Mutating a minibinder against a pentapeptide repeat protein

The target was a pentapeptide repeat-containing protein from Jiulongibacter sediminis.

Target sequence: MIEGEVFKKIDFTSQKLKIDSYEACRFEGCNLEGAHLSGIKFIECEFVDCNLTNAHLKTTTLNEVVFSDCKMMGILFGDINPFLLDVTFNTCQLSLCSFYGLNLKNTAFTDCNLKDADFTDTDLTNCLFERCDLNGAHFERSNLQKADLRTAENYTIDPENNKLKGVLISLDGARGLLSKYGVKIS

Starting minibinder: FNAAKKAKARELKRGMSYPERETYMMILHYVQEGMPEQARALAARLLADSPGSEAVRRIVALVLSEI

A model of the two together, with the target as the first chain:
């Protein structure tokens, strides 16, 4: 177990992050692009200004982890260890990520780019999508009950194929629920 | 857990050994999965194995309050 360490500006594409449990650690300005993080446990960790684009998180544990100002394009989150999954995303680039099959109840995305993200079979109950761009994001059999989309933009969600009871939307955002029917709104 | 409970649990974990923290995490998992009898049983074992630990006593009380 590694506890309370701060990793600054380390290039983890050239030196491998040890398979271990990292508790209360902080990663600042690190390069984890394409890194193989399988089997690593991150507990109470912060990633700030890191590049995790295309990182491999199969069986990785993420408990009470915060990502801030991170580049995280293309990550397949669906393969993580679901044990006590607890993440927060602030000002992250998450385009082309997949959250397939995850339980993300009560998760907050704030100021995130979620273009073309996959939320198929994802539990998003009570999620916050604050000032997020959801252009091209795929919602299929997702649970969005009580989710807050009032400041989210550019989403298209089939109301007949997703659970929406209690979802909060803006009037402008409501057009995204009508795309299935070919309605034109001006 | 809300943010205040998370902060409290983090503080209490600093007074616990690594095996005690792992057991606590499993108790929390059982609570999340709606398995209160398993959570209570494992909590009782943790308390018995750590009889002098105030941190263990308090963190068990914290997690079982969610049942």
């Amino acid at each position: 177990m590694i506890e309370g360490e701060v990793f600054k500006k380390i290039d983890f594409t050239s030196q491998k992050l040890k398979i271990d449990s990292y508790e209360a650690c902080r990663f600042e300005g690190c390069n984890l692009e394409g890194a193989h993080l399988s089997g690593i446990k991150f507990i109470e960790c912060e990633f700030v200004d890191c590049n995790l684009t295309n990182a491999h998180l199969k069986t990785t544990t993420l408990n009470e982890v915060v990502f801030s100002d991170c580049k995280m394009m293309g990550i397949l989150f669906g393969d993580i260890n679901p044990f006590l999954l607890d993440v927060t995303f602030n000002t992250c680039q998450l385009s082309l990520c997949s959250f397939y099959g995850l339980n993300l109840k009560n998760t907050a995305f704030t100021d995130c780019n979620l273009k073309d993200a996959d939320f198929t079979d994802t539990d998003l109950t009570n999620c916050l999508f604050e000032r997020c761009d959801l252009n091209g994001a795929h919602f299929e059999r997702s649970n969005l009950q009580k989710a807050d989309l009032r400041t989210a933009e550019n989403y298209t969600i089939d109301p007949e194929n997703n659970k929406l009871k209690g979802v909060l939307i803006s009037l402008d955002g409501a057009r995204g629920l009508l795309s299935k029917y070919g309605v034109k709104i001006s | 857990f809300n943010a205040a409970k998370k902060a409290k649990a983090r503080e209490l974990k600093r007074g616990m050994s690594y095996p005690e923290r792992e057991t606590y995490m499993m108790i929390l998992h059982y609570v999340q999965e709606g398995m209160p009898e398993q959570a209570r049983a494992l909590a009782a074992r943790l308390l018995a194995d750590s009889p002098g630990s105030e941190a263990v006593r308090r963190i068990v009380a914290l997690v079982l309050s969610e049942i």

Nothing was tested in the laboratory, and all the structures and changes in binding described here are computed predictions.

Trial 1 made the mutation R10N, and the variant was predicted to bind far worse than the starting design. R10, in the binder's first helix, had rested against target E44 and formed a salt bridge with target E64. With asparagine there, the binder could not be placed reliably on the target. Asparagine is short and neutral, so it probably lacked both the reach and the charge to serve these glutamates. The starting design remained the baseline.

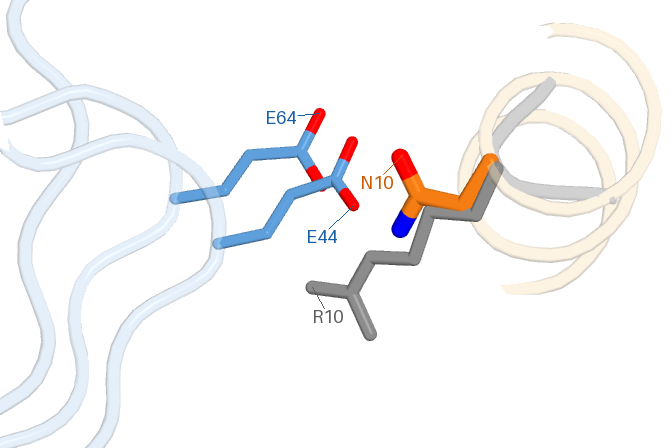
R10N with the variant laid onto the earlier design's pose, showing the old side chain in gray, the new one in orange and target E44 and E64 in blue. The close-ups each come from a single predicted structure, whose polar contacts are dashed; the text follows the consensus of the predictions, so the two can differ.

Trial 2, F1M, was predicted to bind better. Neither phenylalanine nor methionine made lasting contact with the target from this loop at the start of the binder, so the contacts do not explain the gain. F1M entered the baseline.

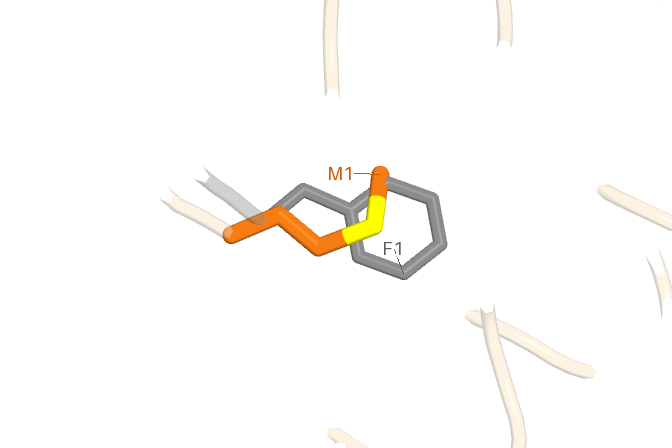
F1M, with no target residue near enough to be drawn.

In trial 3, M26Y improved predicted binding. Both side chains lay against target F83 from the binder's second helix, and tyrosine's flat ring may have suited that aromatic neighbor. Farther along the interface, binder Y18, which already touched target M1, gained packing and a hydrogen bond with target E3. The benefit could have come from either place. M26Y was carried forward.

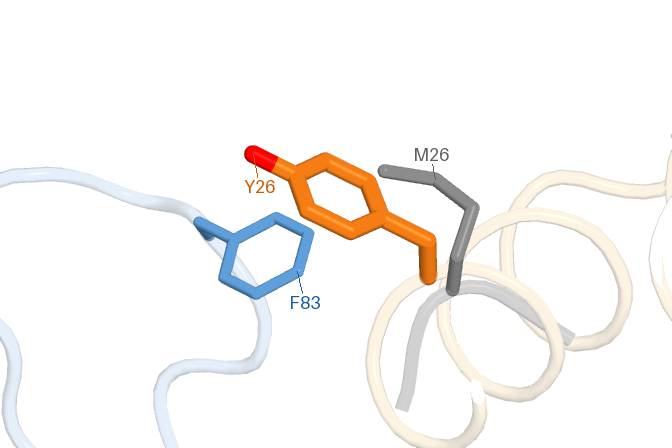
M26Y beside target F83.

Trial 4 introduced L28I, which was predicted to bind worse. Like leucine, isoleucine packed against target L84 from the second helix, but it branches closer to the backbone and may have fitted less comfortably. Elsewhere, binder Y18 lost its hold on target E3, while binder R14 picked up salt bridges to target E3, E23 and E44. Extra salt bridges thus did not guarantee a better prediction. L28 stayed.

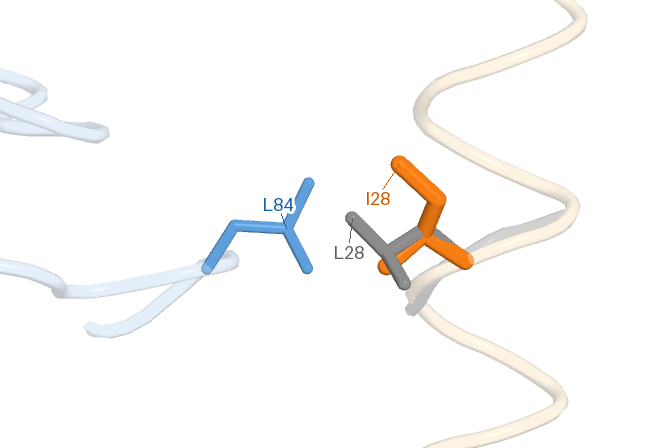
L28I beside target L84.

With I27V in trial 5, predicted binding was about the same. Position 27 lies between two residues of the second helix that touched the target, yet neither isoleucine nor the smaller valine made a steady contact of its own. That probably explains why trimming it mattered little. The baseline kept I27.

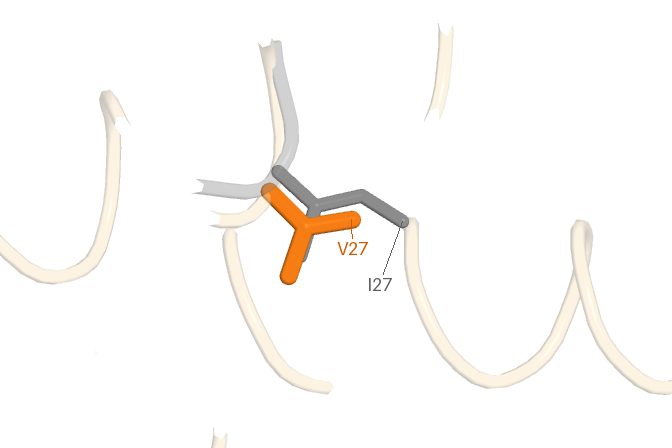
I27V, with no target residue within drawing range.

Trial 6 tested Y26H, and the design was predicted to bind far worse. Histidine still lay against target F83, so the local contact offers little explanation. As with L28I, binder Y18 let go of target E3 and binder R14 formed new salt bridges, here to target E3 and E44. That shared rearrangement may have marked a less favorable seating of the binder. Y26 was retained.

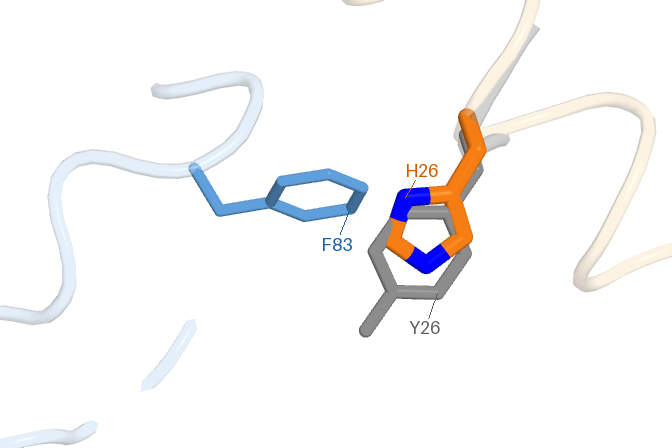
Y26H next to target F83.

Trial 7 combined H29W/Q38E/A61E and was predicted to bind better. In the second helix, tryptophan took over histidine's packing against target F83 and L84, offering a broader, more hydrophobic ring to this nonpolar loop. Positions 38 and 61, in the binder's third and fourth helices, had no steady contact with the target before or after. W29 is a plausible source of the gain, but no variant separated it from the two glutamates. All three mutations joined the baseline.

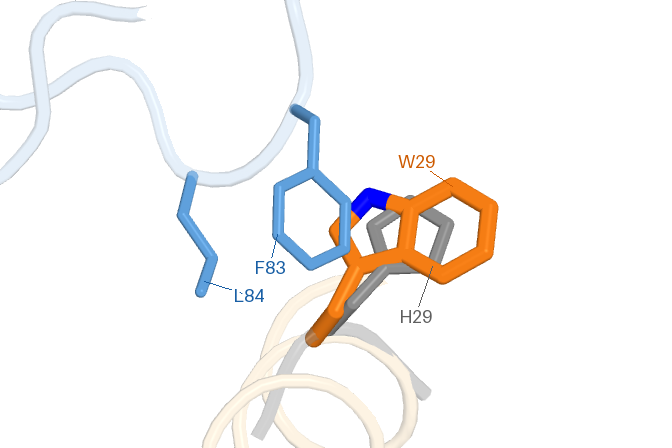
H29W with target F83 and L84.

R21P, in trial 8, was predicted to bind far worse. From the second helix, R21 had formed salt bridges with target E3 and E23, and without it no dependable bound arrangement emerged. Proline removes the positive charge and also tends to disrupt helices because it lacks a backbone amide hydrogen. This trial alone could not distinguish the two effects. R21 was kept.

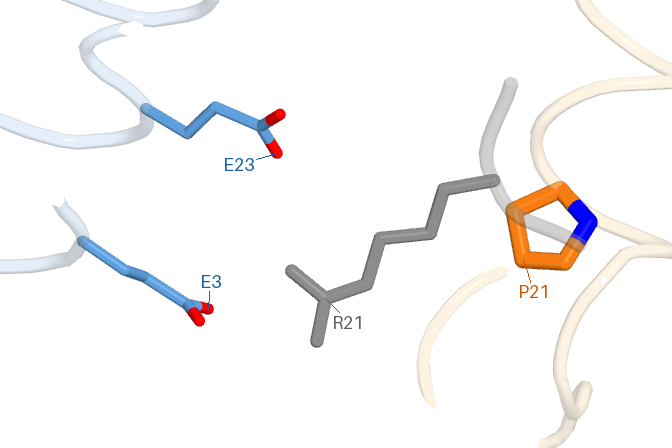
R21P near target E3 and E23.

Trial 9, Y26D, left predicted binding essentially unchanged. The short, charged aspartate only grazed target F83, where tyrosine had packed against it. A ring at position 26 therefore seemed dispensable in this baseline. Perhaps binder W29 now covered F83 well enough, since the earlier changes at position 26 had been made alongside H29, but that idea was not tested. The baseline held on to Y26.

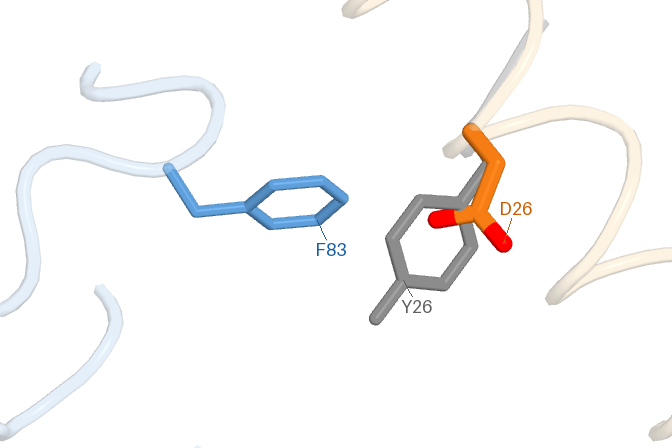
Y26D and target F83.

Trial 10 reversed a charge with R10E, and predicted binding became far worse. In place of arginine's packing on target E44 and salt bridge to target E64, a negative side chain now sat close to both, where it probably repelled them. The losses spread along the binder: K6 stopped packing on target E64, K13 lost a salt bridge that it made to target E23 in the baseline, and Y18 lost its hydrogen bond to target E3. The mutation was discarded.

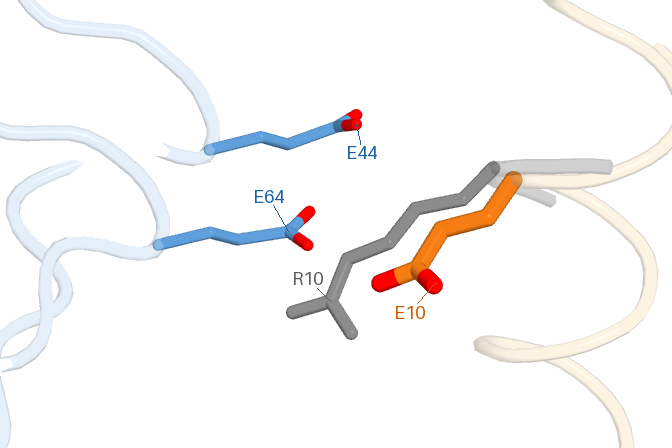
R10E near target E44 and E64.

Y26F in trial 11 made no appreciable difference to predicted binding. Phenylalanine packed against target F83 as tyrosine had, suggesting that the hydroxyl contributed little. With aspartate also tolerated, position 26 looked permissive in this baseline, although the earlier histidine result remained poorly explained. Y26 stayed in place.

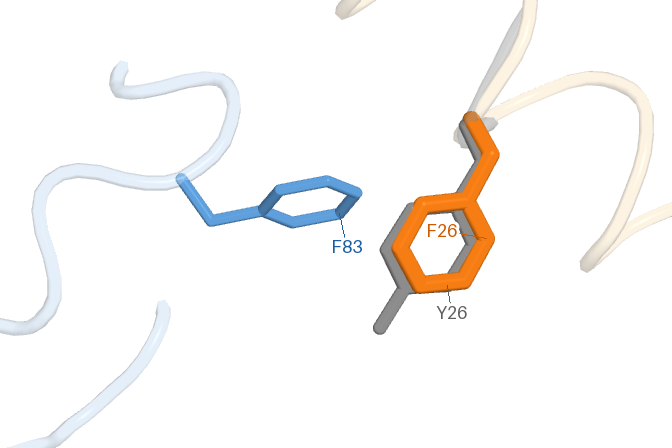
Y26F against target F83.

In trial 12, the R10Y variant was predicted to bind worse. Tyrosine preserved the packing against target E44 but could not form the salt bridge to target E64, and binder K13 again lost its link to target E23. The setback was smaller than with asparagine or glutamate. Together, the three replacements suggest that a large side chain did part of arginine's job, while the full benefit needed positive charge as well. R10 remained.

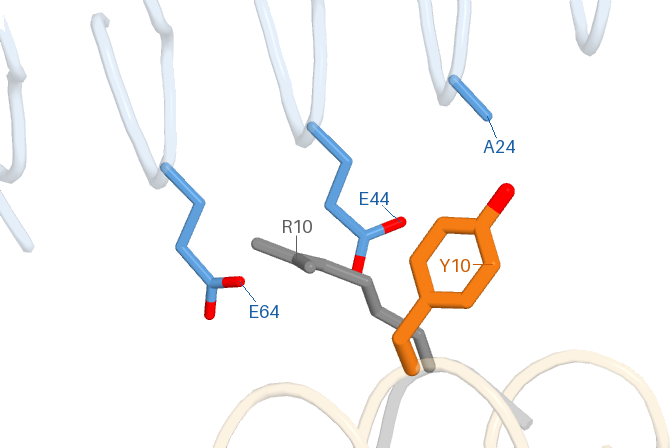
R10Y among target A24, E44 and E64.

Trial 13, K13Q/R21Q/L28F, was predicted to bind far worse, with no trustworthy placement on the target. In the baseline, K13 of the first helix bridged target E23 and E44, R21 bridged target E3 and E23, and L28 touched target L84. Glutamine can donate hydrogen bonds but has no charge, so the acidic surface lost two positive partners just as a bulkier ring arrived at position 28. The charge loss is a likely cause, though the mutations' shares could not be separated. None was kept.

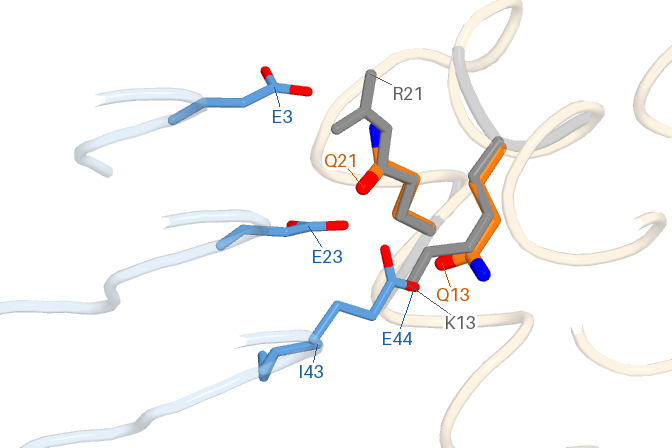
R21Q and K13Q near target E3, E23, I43 and E44, with the variant laid onto the earlier design's pose.

For K6Q/Y18E/R21Q in trial 14, the prediction was far worse binding, and the binder's position became uncertain. K6, in the first helix, had packed on target E64 and formed a salt bridge with target D86. The glutamines neutralized both K6 and R21, while Y18E put a negative charge where tyrosine had touched target M1 and hydrogen-bonded to target E3. All three changes plausibly worked against an acidic surface, but none could be singled out. The baseline was unchanged.

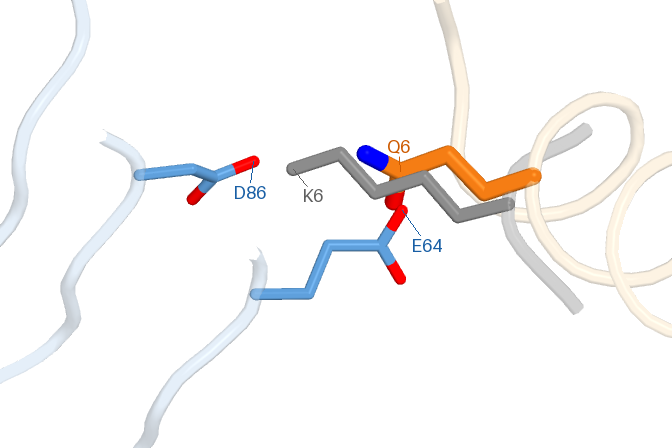
K6Q with target E64 and D86.

Trial 15 brought together K6L/M25Q/L28F and was predicted to bind far worse, yielding no well-defined complex. M25 had reached from the second helix to target I43, N63, F83 and L84, a largely nonpolar pocket that polar glutamine probably suited poorly. Leucine at position 6 could not pair with the charge of target D86, and phenylalanine at position 28 may have crowded target L84. Any of these could have contributed, and the set was dropped.

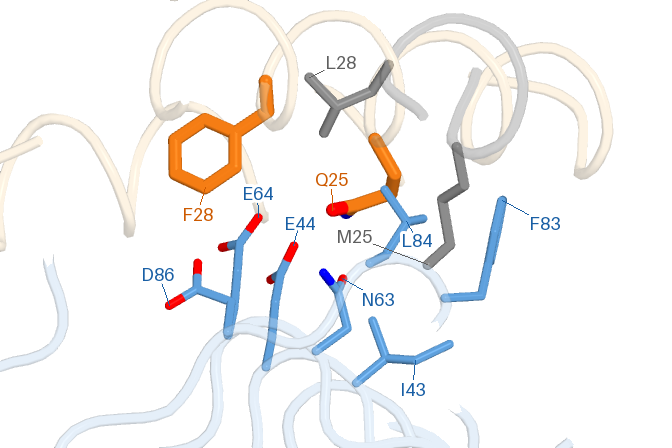
M25Q and L28F with target residues including I43, N63, F83 and L84.

Trial 16, R21I, gave far worse predicted binding. Isoleucine made no stable contact where arginine had bridged target E3 and E23. Binder K13 also lost its bridge to target E23 and binder M25 lost contact with target N63, and a new salt bridge from binder R10 to target E44 did not compensate. Isoleucine is much easier for a helix to accommodate than proline, so the loss of arginine's long, charged side chain probably mattered in both trials. R21 was retained.

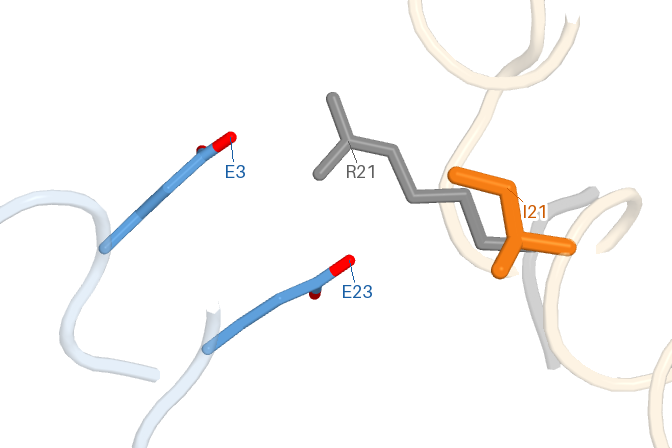
R21I near target E3 and E23.

The R10Y/K13A/M25L variant of trial 17 was predicted to bind far worse and could not be positioned with confidence. It removed the charges that had paired with target E64, E23 and E44, and put branched leucine where flexible methionine had fitted among target I43, N63, F83 and L84. R10Y alone had been less damaging, which suggests that K13A, M25L or both added to the loss. None of the three was adopted.

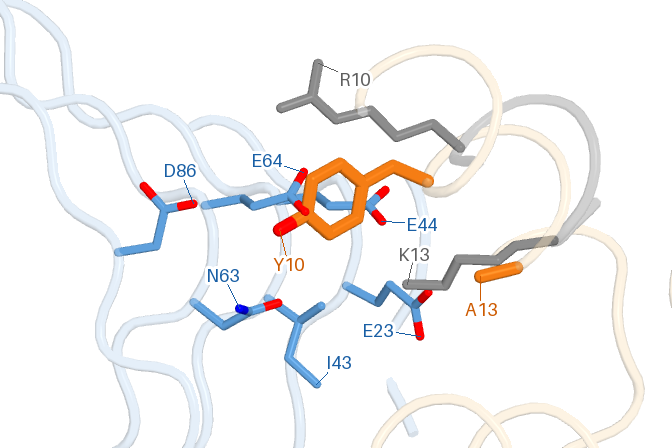
R10Y and K13A near target residues including E23, E44 and E64, with the variant laid onto the earlier design's pose.

In trial 18, K13M was predicted to bind far worse, and again no reliable complex was obtained. Methionine is long and flexible like lysine, but it cannot form salt bridges with target E23 and E44. This single mutation suggests that the charge at position 13 was what mattered, consistent with the combinations containing K13Q and K13A. The baseline kept K13.

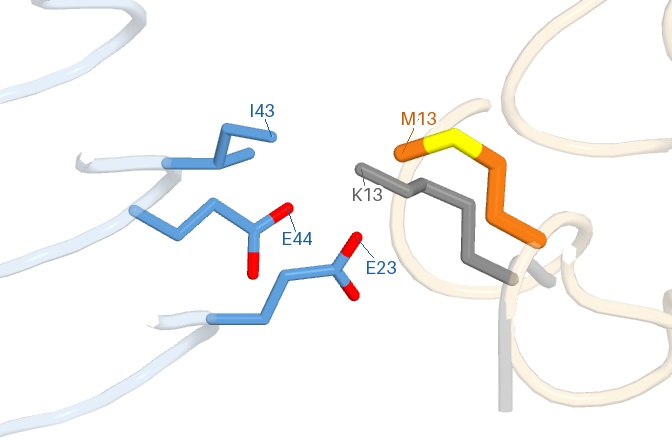
K13M near target E23, I43 and E44.

The best design overall was the baseline set in trial 7, carrying F1M/M26Y/H29W/Q38E/A61E. It was predicted to bind far better than the starting design, and its interface was modelled with confidence.

Final minibinder: MNAAKKAKARELKRGMSYPERETYMYILWYVQEGMPEEARALAARLLADSPGSEAVRRIVELVLSEI

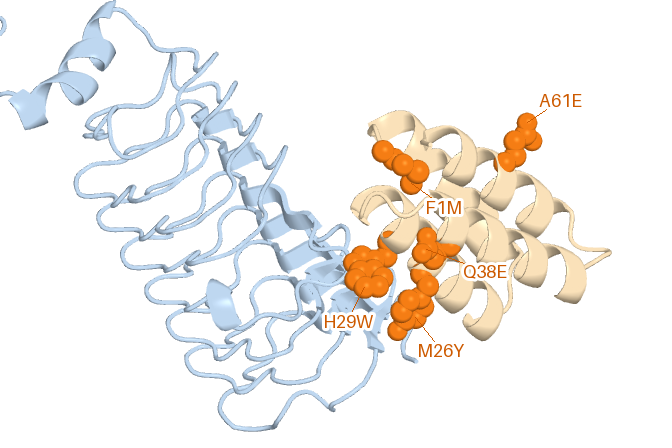
The whole final complex, with the target in pale blue, the binder in pale orange and the side chains that differ from the start as orange spheres.

Against this target, the predictions favor long, positive side chains facing its acidic residues: binder R10 at target E44 and E64, K13 at target E23 and E44, and R21 at target E3 and E23. Every replacement tried at those three positions weakened predicted binding. Binder K6 at target D86 and Y18 at target M1 and E3 extended this polar surface, although both were changed only in combinations.

Next to the charges, the predictions favor hydrophobic packing around target F83 and L84. Binder M25 occupied the pocket they form with target I43 and N63, leucine did better than isoleucine at position 28, and W29 was part of an improved combination. At position 26, tyrosine outperformed methionine and histidine, but phenylalanine and aspartate did about as well as tyrosine in the final baseline. The changes to avoid, by these predictions, are neutralizing or reversing the key positive charges, putting proline at position 21, and trading Y18's contact with target E3 for extra salt bridges from R14.